The starting design is a 64-residue helical minibinder, rich in acidic residues, for which the prediction finds no definite seat on its target, a C2 domain-containing protein from the flowering plant group Pentapetalae.

Target sequence: MDSPSSGGGGGFGSSPKEAPKSSSLMDSLLGLLRIRVKRGVNLAVRDVRSSDPYVVIKMAKQKLKTRVIKKDVNPQWNEDLTLSISDPDLPIKLTVYDHDTFSKDDKMGDAEFYIKGFVEAMRMDLHGLPAGTVVTREQPSRQNCLAEESCITWTDGKISQDLCLRLRNVECGEVELSLHWIDLPGSKGL

Starting design: EENIELLKELLEELKAGKLGIENIADALEYALQIFDSIDDDDDDDDEEDEAYQAFLDALESLLE

The two are predicted to dock like this:
């Protein structure tokens, strides 16, 4: 009847585990944000006969853009753009441009959004909730660019958010997006 | 231009599964250092941003 306890003298050894010589950039990284730029809706006409829209997304130094879709004010990009996220409190800025081969590209409006609600939902303990549960509903207000209610949804261990943004500084137009999160091994994490 | 080529080489190594850097986190840290050292030239050529975008897209696909 020997007890299998092997003596508990193990808990107090110090471990000199310090020399992470990694860059400060990786130490501050939370993960990757996938933005699907789904489509534009009723975008403004620029230049005489056409709009050839593309979307530029900026966050801090990062600048991402979709392909150009020719002659379409309801373009369906369905294109994924990926941001690395270190400071989730910074705004994500979106601008729609009209590409013109012979002159500089004109703006077709802009918007911005924040991912604070999305990140907060990612940090919740949602284990066990049914797929499709709406965790948070964000409402249009004067302080945001939402054209309609935006739902943050839990599905199969993942959070997603749908956004419809009304463009500013333009007579019309909306852009529809969705957000997903990709955990990054070796980063700080959420 | 030279930073673009470094990013493209890193992307190819990532896709091949054999990097001189040991793991995915080290590869991303290297890509971030390359991107952080890029000054925005004013010739309106977004090749550096596109190369970085392609690297992140490939990394995200591998992690999903």
């Amino acid at each position: 009847m020997d007890s299998p306890s092997s003596g508990g003298g193990g808990g107090f050894g110090s471990s000199p585990k310090e020399a992470p010589k990694s860059s400060s950039l990786m130490d501050s990284l939370l993960g990757l944000l996938r933005i699907r730029v789904k489509r534009g809706v009723n975008l403004a006409v620029r230049d005489v006969r056409s709009s050839d829209p593309y979307v530029v997304i900026k966050m801090a130094k990062q600048k991402l853009k979709t392909r150009v879709i020719k002659k379409d004010v309801n373009p369906q990009w369905n294109e994924d753009l990926t941001l690395s996220i270190s400071d989730p409190d910074l705004p994500i800025k979106l601008t729609v441009y009209d590409h013109d081969t012979f002159s500089k590209d004109d703006k077709m409006g802009d918007a911005e959004f924040y991912i604070k609600g999305f990140v907060e939902a990612m940090r919740m303990d949602l284990h066990g909730l049914p797929a499709g549960t709406v965790v948070t509903r964000e409402q249009p207000s004067r302080q945001n660019c939402l054209a309609e209610e935006s739902c943050i949804t839990w599905t199969d261990g993942k959070i997603s958010q749908d956004l419809c943004l009304r463009l500013r500084n333009v007579e019309c137009g909306e852009v529809e997006l969705s957000l997903h999160w990709i955990d990054l091994p070796g980063s700080k994490g959420l | 231009e030279e930073n673009i080529e470094l990013l493209k080489e890193l992307l190819e190594e990532l896709k091949a599964g054999k990097l001189g850097i040991e793991n995915i986190a080290d590869a991303l840290e290297y890509a971030l250092q390359i991107f952080d050292s890029i000054d925005d030239d004013d010739d309106d050529d977004d090749e550096e941003d596109e190369a970085y975008q392609a690297f992140l897209d490939a990394l995200e696909s591998l992690l999903e």

All structures and binding effects here are computed, and experiments might show something different. Each step alters the template, meaning the best binder so far.

Step 1 puts glutamate in place of Asp36, in the binder's second helix, where no contacts can yet be assigned. The ranking hardly moves, and the template keeps aspartate. Lengthening this acidic side chain leaves the binder's placement unresolved.

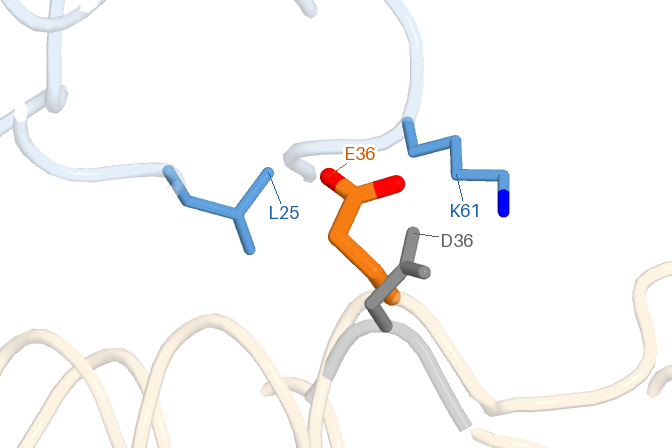
Glutamate in place of Asp36 near target Leu25 and Lys61, with the old side chain gray, the new one orange and target residues blue. Throughout, dashed lines are the polar contacts of just the one model drawn; the description keeps to bonds found in a majority of the models.

Step 2 tries arginine in place of Gln53 and methionine in place of Leu59, third-helix residues with no established partners. The pair ranks lower and is dropped. There is still no reliable pose to explain why.

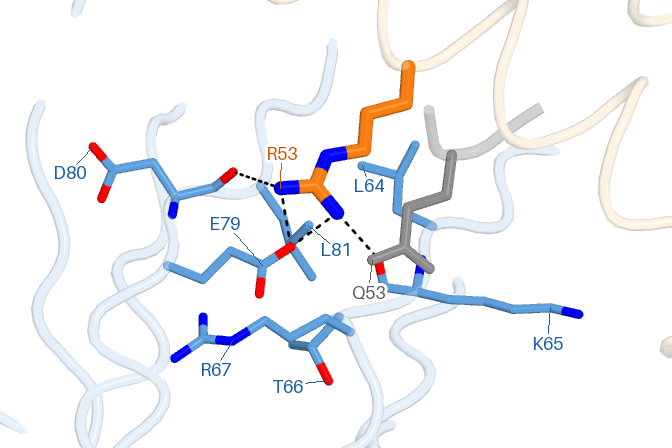
Arginine in place of Gln53, with target Leu64, Lys65, Arg67 and Asp80.

Step 3 introduces valine in place of Glu60, also in the third helix and without known contacts. The replacement is predicted to be helpful and enters the template. The binder now takes a defined position, with Val60 against target Thr82 and Ile182. A small branched hydrocarbon probably suits these strand residues better than a carboxylate, which is costly to remove from water.

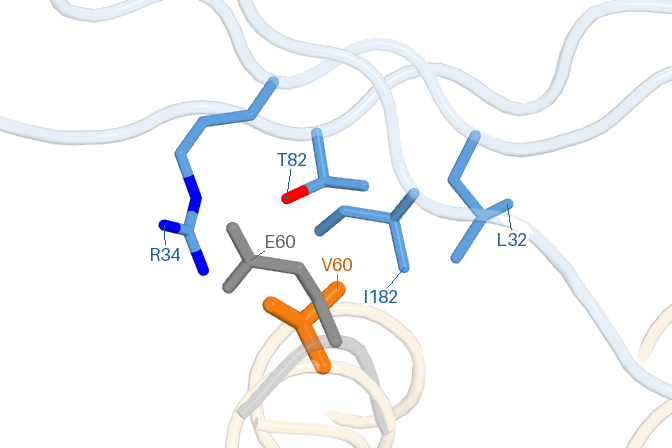
Valine in place of Glu60, with target Leu32, Arg34, Thr82 and Ile182.

Step 4 combines aspartate in place of Gln53 with glutamine in place of both Leu63 and Glu64. In the template, Gln53 rests on target Leu64, Leu63 lies against target Ile182, and Glu64 forms a salt bridge with target Arg34. The variant is inferior by the score and is set aside. Its placement becomes uncertain, perhaps because more polar groups now face two hydrophobic residues, though the individual effects cannot be separated.

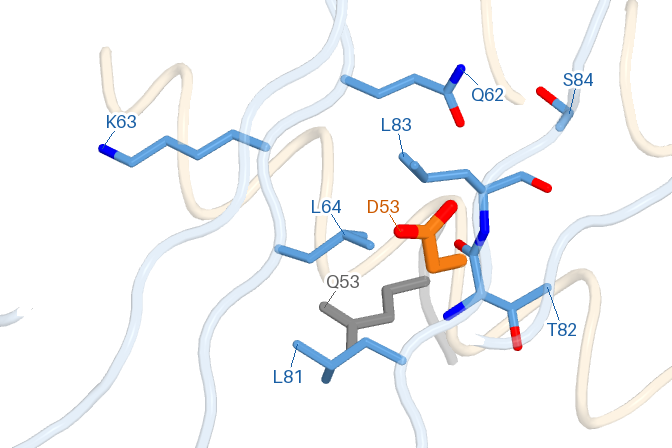
Aspartate in place of Gln53, overlaid on the template's pose beside target Lys63, Leu64 and Thr82.

Step 5 puts asparagine in place of Phe35, which leans on target Lys61 and Gln62, and proline in place of Asp40, a loop residue salt-bridged to that same lysine. Together they are expected to enhance affinity, and both are kept. Each new residue touches target Lys61, and Asn35 hydrogen-bonds to its backbone. Binder Asp41 and Asp43 also gain salt bridges to target Lys58 and Lys63, respectively. The pair may arrange the acidic stretch to meet these lysines better.

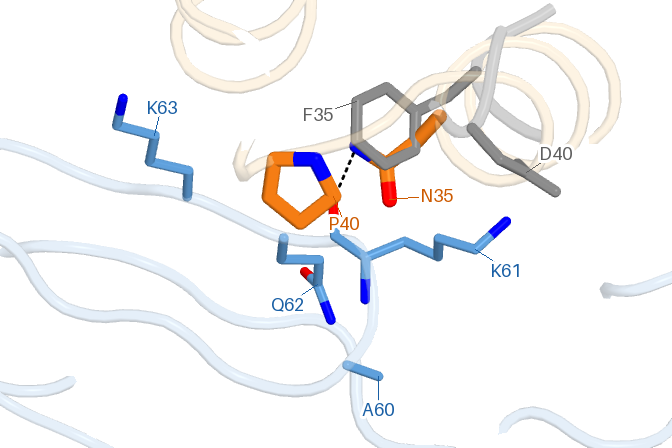
Asparagine in place of Phe35 and proline in place of Asp40, with target Ala60 through Lys63.

Step 6 tests lysine in place of Leu59, which only grazes target Leu32 and Leu184. This ranks far lower, so leucine stays. The binder no longer docks convincingly, suggesting that a charge is poorly tolerated beside these leucines, or that Leu59 supports the binder's own fold.

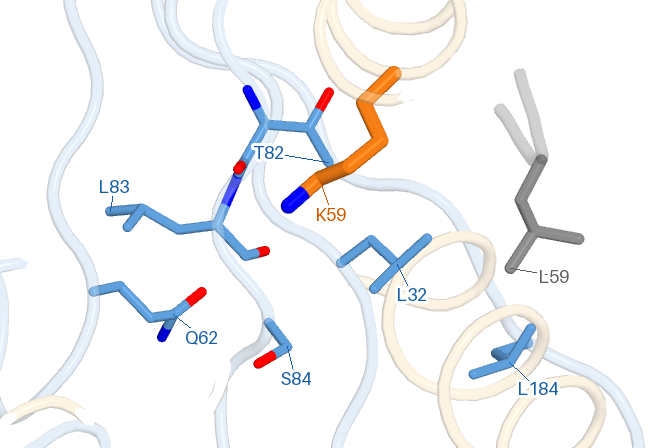
Lysine in place of Leu59, overlaid on the template's pose near target Leu32, Thr82 and Leu184.

Step 7 pairs methionine in place of Leu59, beside the same target leucines, with arginine in place of Glu64, the partner of target Arg34. The result is expected to be a much weaker binder and is discarded. No dependable pose emerges. Repulsion between the arginines is plausible, but methionine, also present in step 2, may share the blame.

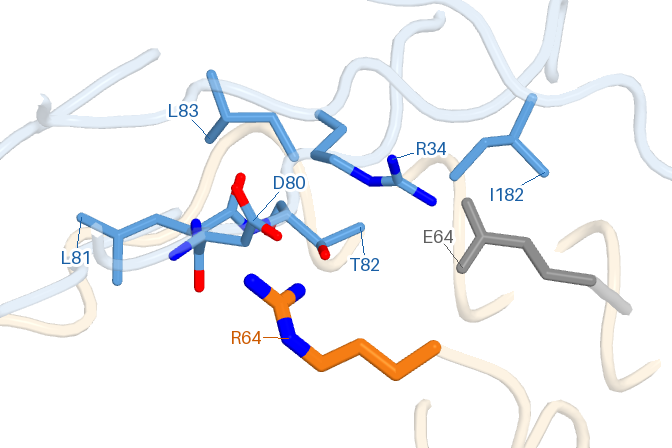
Arginine in place of Glu64, overlaid on the template's pose near target Arg34 and Ile182.

Step 8 puts proline in place of the binder's Leu32, which nestles against target Leu25 and Met26. The replacement is predicted to be very harmful and is not kept. The binding arrangement becomes indefinite, probably because proline both removes hydrophobic bulk and interrupts the second helix's backbone hydrogen bonds.

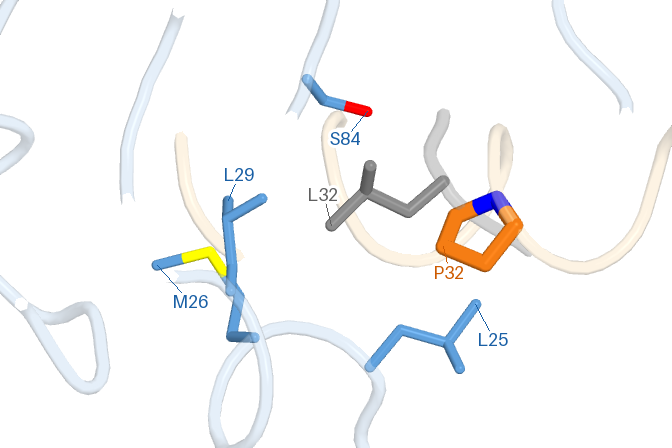
Proline in place of binder Leu32, overlaid on the template's pose by target Leu25, Met26 and Leu29.

Step 9 brings phenylalanine in place of Asp49, which contacts target Lys63, and asparagine in place of Asp57, which hydrogen-bonds to target Thr82. Superior by the score, this becomes the template. The binder shifts, and its Tyr52 leaves target Gln62. Phe49 lies along target Gln62 and Lys63, while Asn57 keeps the Thr82 bond and adds one to the backbone of target Asp80. Either replacement could help: a ring can cover the hydrocarbon stems of polar side chains, and an amide can donate hydrogen bonds where a carboxylate cannot.

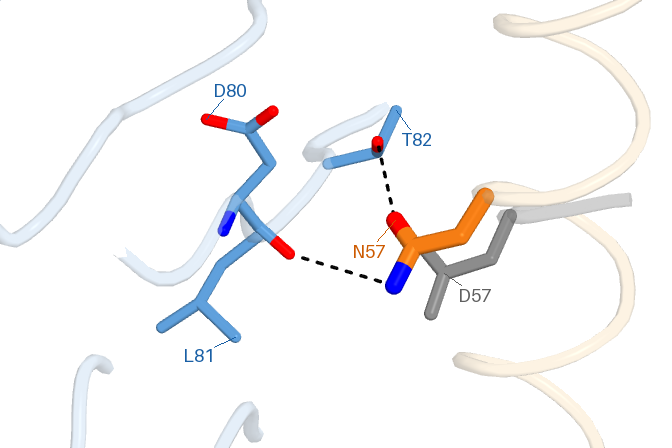
Asparagine in place of Asp57, with target Asp80, Leu81 and Thr82.

Step 10 uses methionine in place of Leu28, leucine in place of Ile38 and glutamine in place of Asp41. Beforehand, Leu28 meets target Met26 and Leu184, Ile38 brushes target Lys61, and Asp41 forms a salt bridge with target Lys58. The trio ranks higher and is carried forward. Met28 and Leu38 retain those contacts, and Gln41 hydrogen-bonds to Lys58. Binder Pro40 also settles against that lysine, and binder Leu63 reaches target Leu184. A closer overall fit may explain the gain, which belongs to no identifiable single replacement.

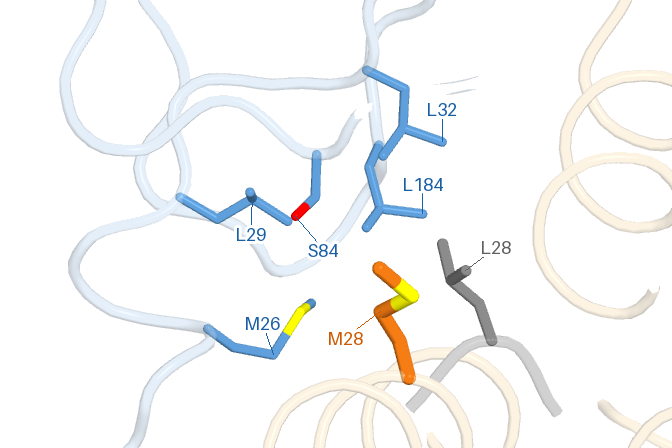
Methionine in place of Leu28, with target Met26, Leu29 and Leu184.

Step 11 tries glutamate in place of Gln33, aspartate in place of Gln41 and glutamine in place of Glu64. Gln33 skims target Leu25, Gln41 bonds to target Lys58, and Glu64 pairs with target Arg34 while touching target Ile182. The set is predicted to be harmless but brings no gain, so the template stands. Glu33 remains peripheral, Asp41 regains its salt bridge, and Gln64 holds Arg34 through a hydrogen bond, while binder Leu63 loses target Leu184. The changes may cancel, or each may matter little.

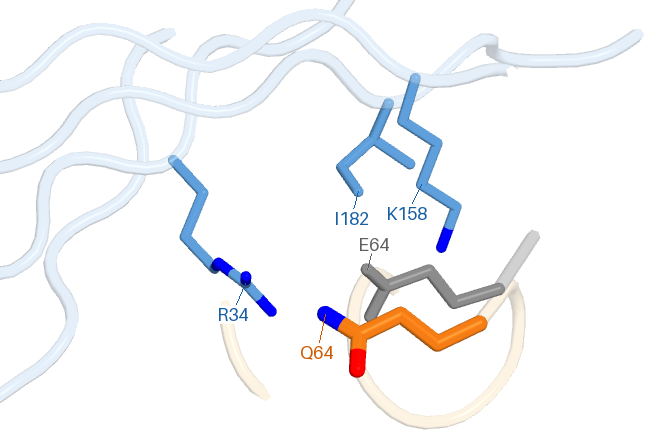
Glutamine in place of Glu64, with target Arg34, Lys158 and Ile182.

Step 12 puts glutamate in place of Lys18, glycine in place of Leu38 and leucine in place of Phe49. Lys18 has no lasting target partner, Leu38 lightly touches target Lys61, and Phe49 covers target Gln62 and Lys63. The combination is expected to reduce affinity greatly and is rejected. In a shifted pose, Leu49 meets target Lys63, Leu64 and Lys65, neither Glu18 nor Gly38 holds a contact, and binder Pro40 and Gln41 let go of target Lys58. Glycine may loosen the loop, and losing the ring may unseat the third helix.

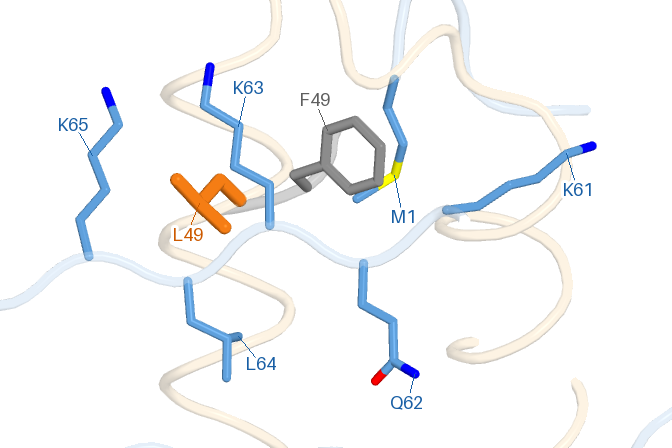
Leucine in place of Phe49, with target Lys61 through Lys65.

Step 13 isolates glutamate in place of Gln33, at the edge of target Leu25. It ranks about level with the template, which is retained. Glutamate makes the same glancing contact, so its charge probably stays in solvent.

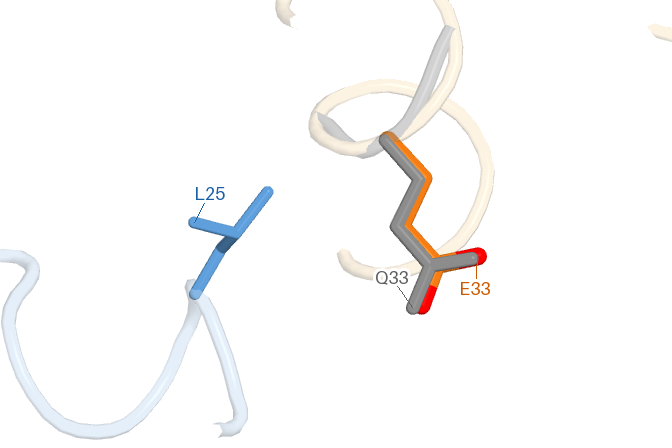
Glutamate in place of Gln33, beside target Leu25.

Step 14 introduces threonine in place of Tyr52, which hydrogen-bonds to target Ser84, and tryptophan in place of Asn57, which bonds to target Asp80 and Thr82. A weaker binder is expected, and neither is adopted. Thr52 makes no consistent contact, and Trp57 merely rests on Asp80. The second helix shifts too: binder Glu29 loses target Ser24, binder Met28 trades target Met26 for Leu25, and binder Ala25 and Leu32 pick up target Met26 and Gln62, respectively. The new packing apparently fails to repay the lost hydrogen bonds.

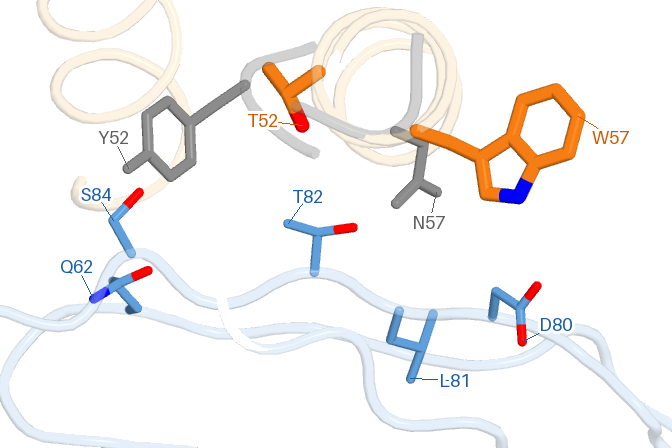
Tryptophan in place of Asn57 and threonine in place of Tyr52, with target Asp80, Thr82 and Ser84.

Step 15 tests only glutamine in place of Glu64, the neighbor of target Arg34 and Ile182. Predicted affinity is essentially unchanged, and glutamate stays. Gln64 hydrogen-bonds to the arginine and still touches the isoleucine. Binder Pro40 gains target Lys63 but loses its backbone bond to target Lys58, and binder Leu63 leaves target Leu184. A neutral polar partner seems sufficient for Arg34.

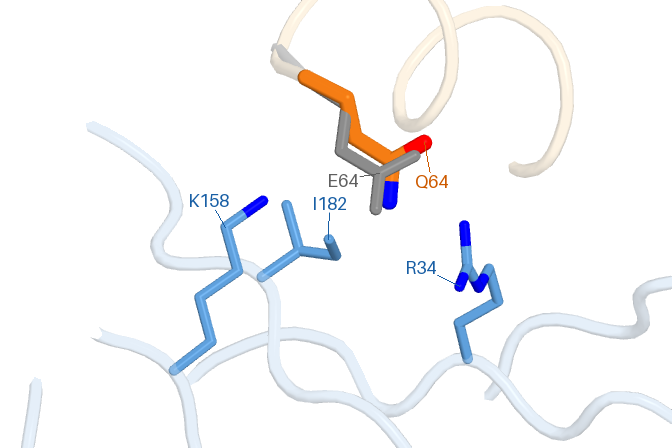
Glutamine in place of Glu64, shown near target Arg34, Lys158 and Ile182.

The best design overall is the template from step 10, which ranks far higher than the start and has a confidently predicted interface. It carries Met28, Asn35, Leu38, Pro40, Gln41, Phe49, Asn57 and Val60.

Final design: EENIELLKELLEELKAGKLGIENIADAMEYALQINDSLDPQDDDDDEEFEAYQAFLNALVSLLE

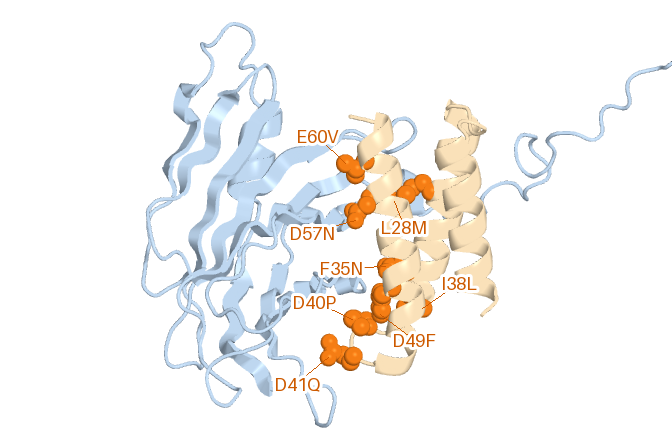
The whole final complex, with the target pale blue, the binder pale orange and side chains that differ from the start as orange spheres.

Against this target, the predictions favor nonpolar side chains over two patches. Binder Met28 and Leu32 cover the patch formed by target Leu25 and Met26, with binder Glu29 bonding to their backbone. Binder Leu56, Leu59, Val60 and Leu63 line target Thr82, Ile182 and Leu184, and valine in place of Glu60 is the clearest single gain. Around these patches, the favored design has an aromatic ring at binder position 49, hydrogen-bonding groups at 52 and 57, and glutamate or glutamine at 64. Its Pro40 loop and acidic Asp36, Asp43 and Asp46 engage the target's lysines from Lys58 to Lys65.

The predictions argue most directly against lysine at binder position 59 and proline at 32. With less certainty, since the replacements come in groups, they also disfavor charge at 53, methionine at 59, glutamine at 63, arginine at 64, glycine at 38, tryptophan at 57 and removal of the rings at 49 and 52.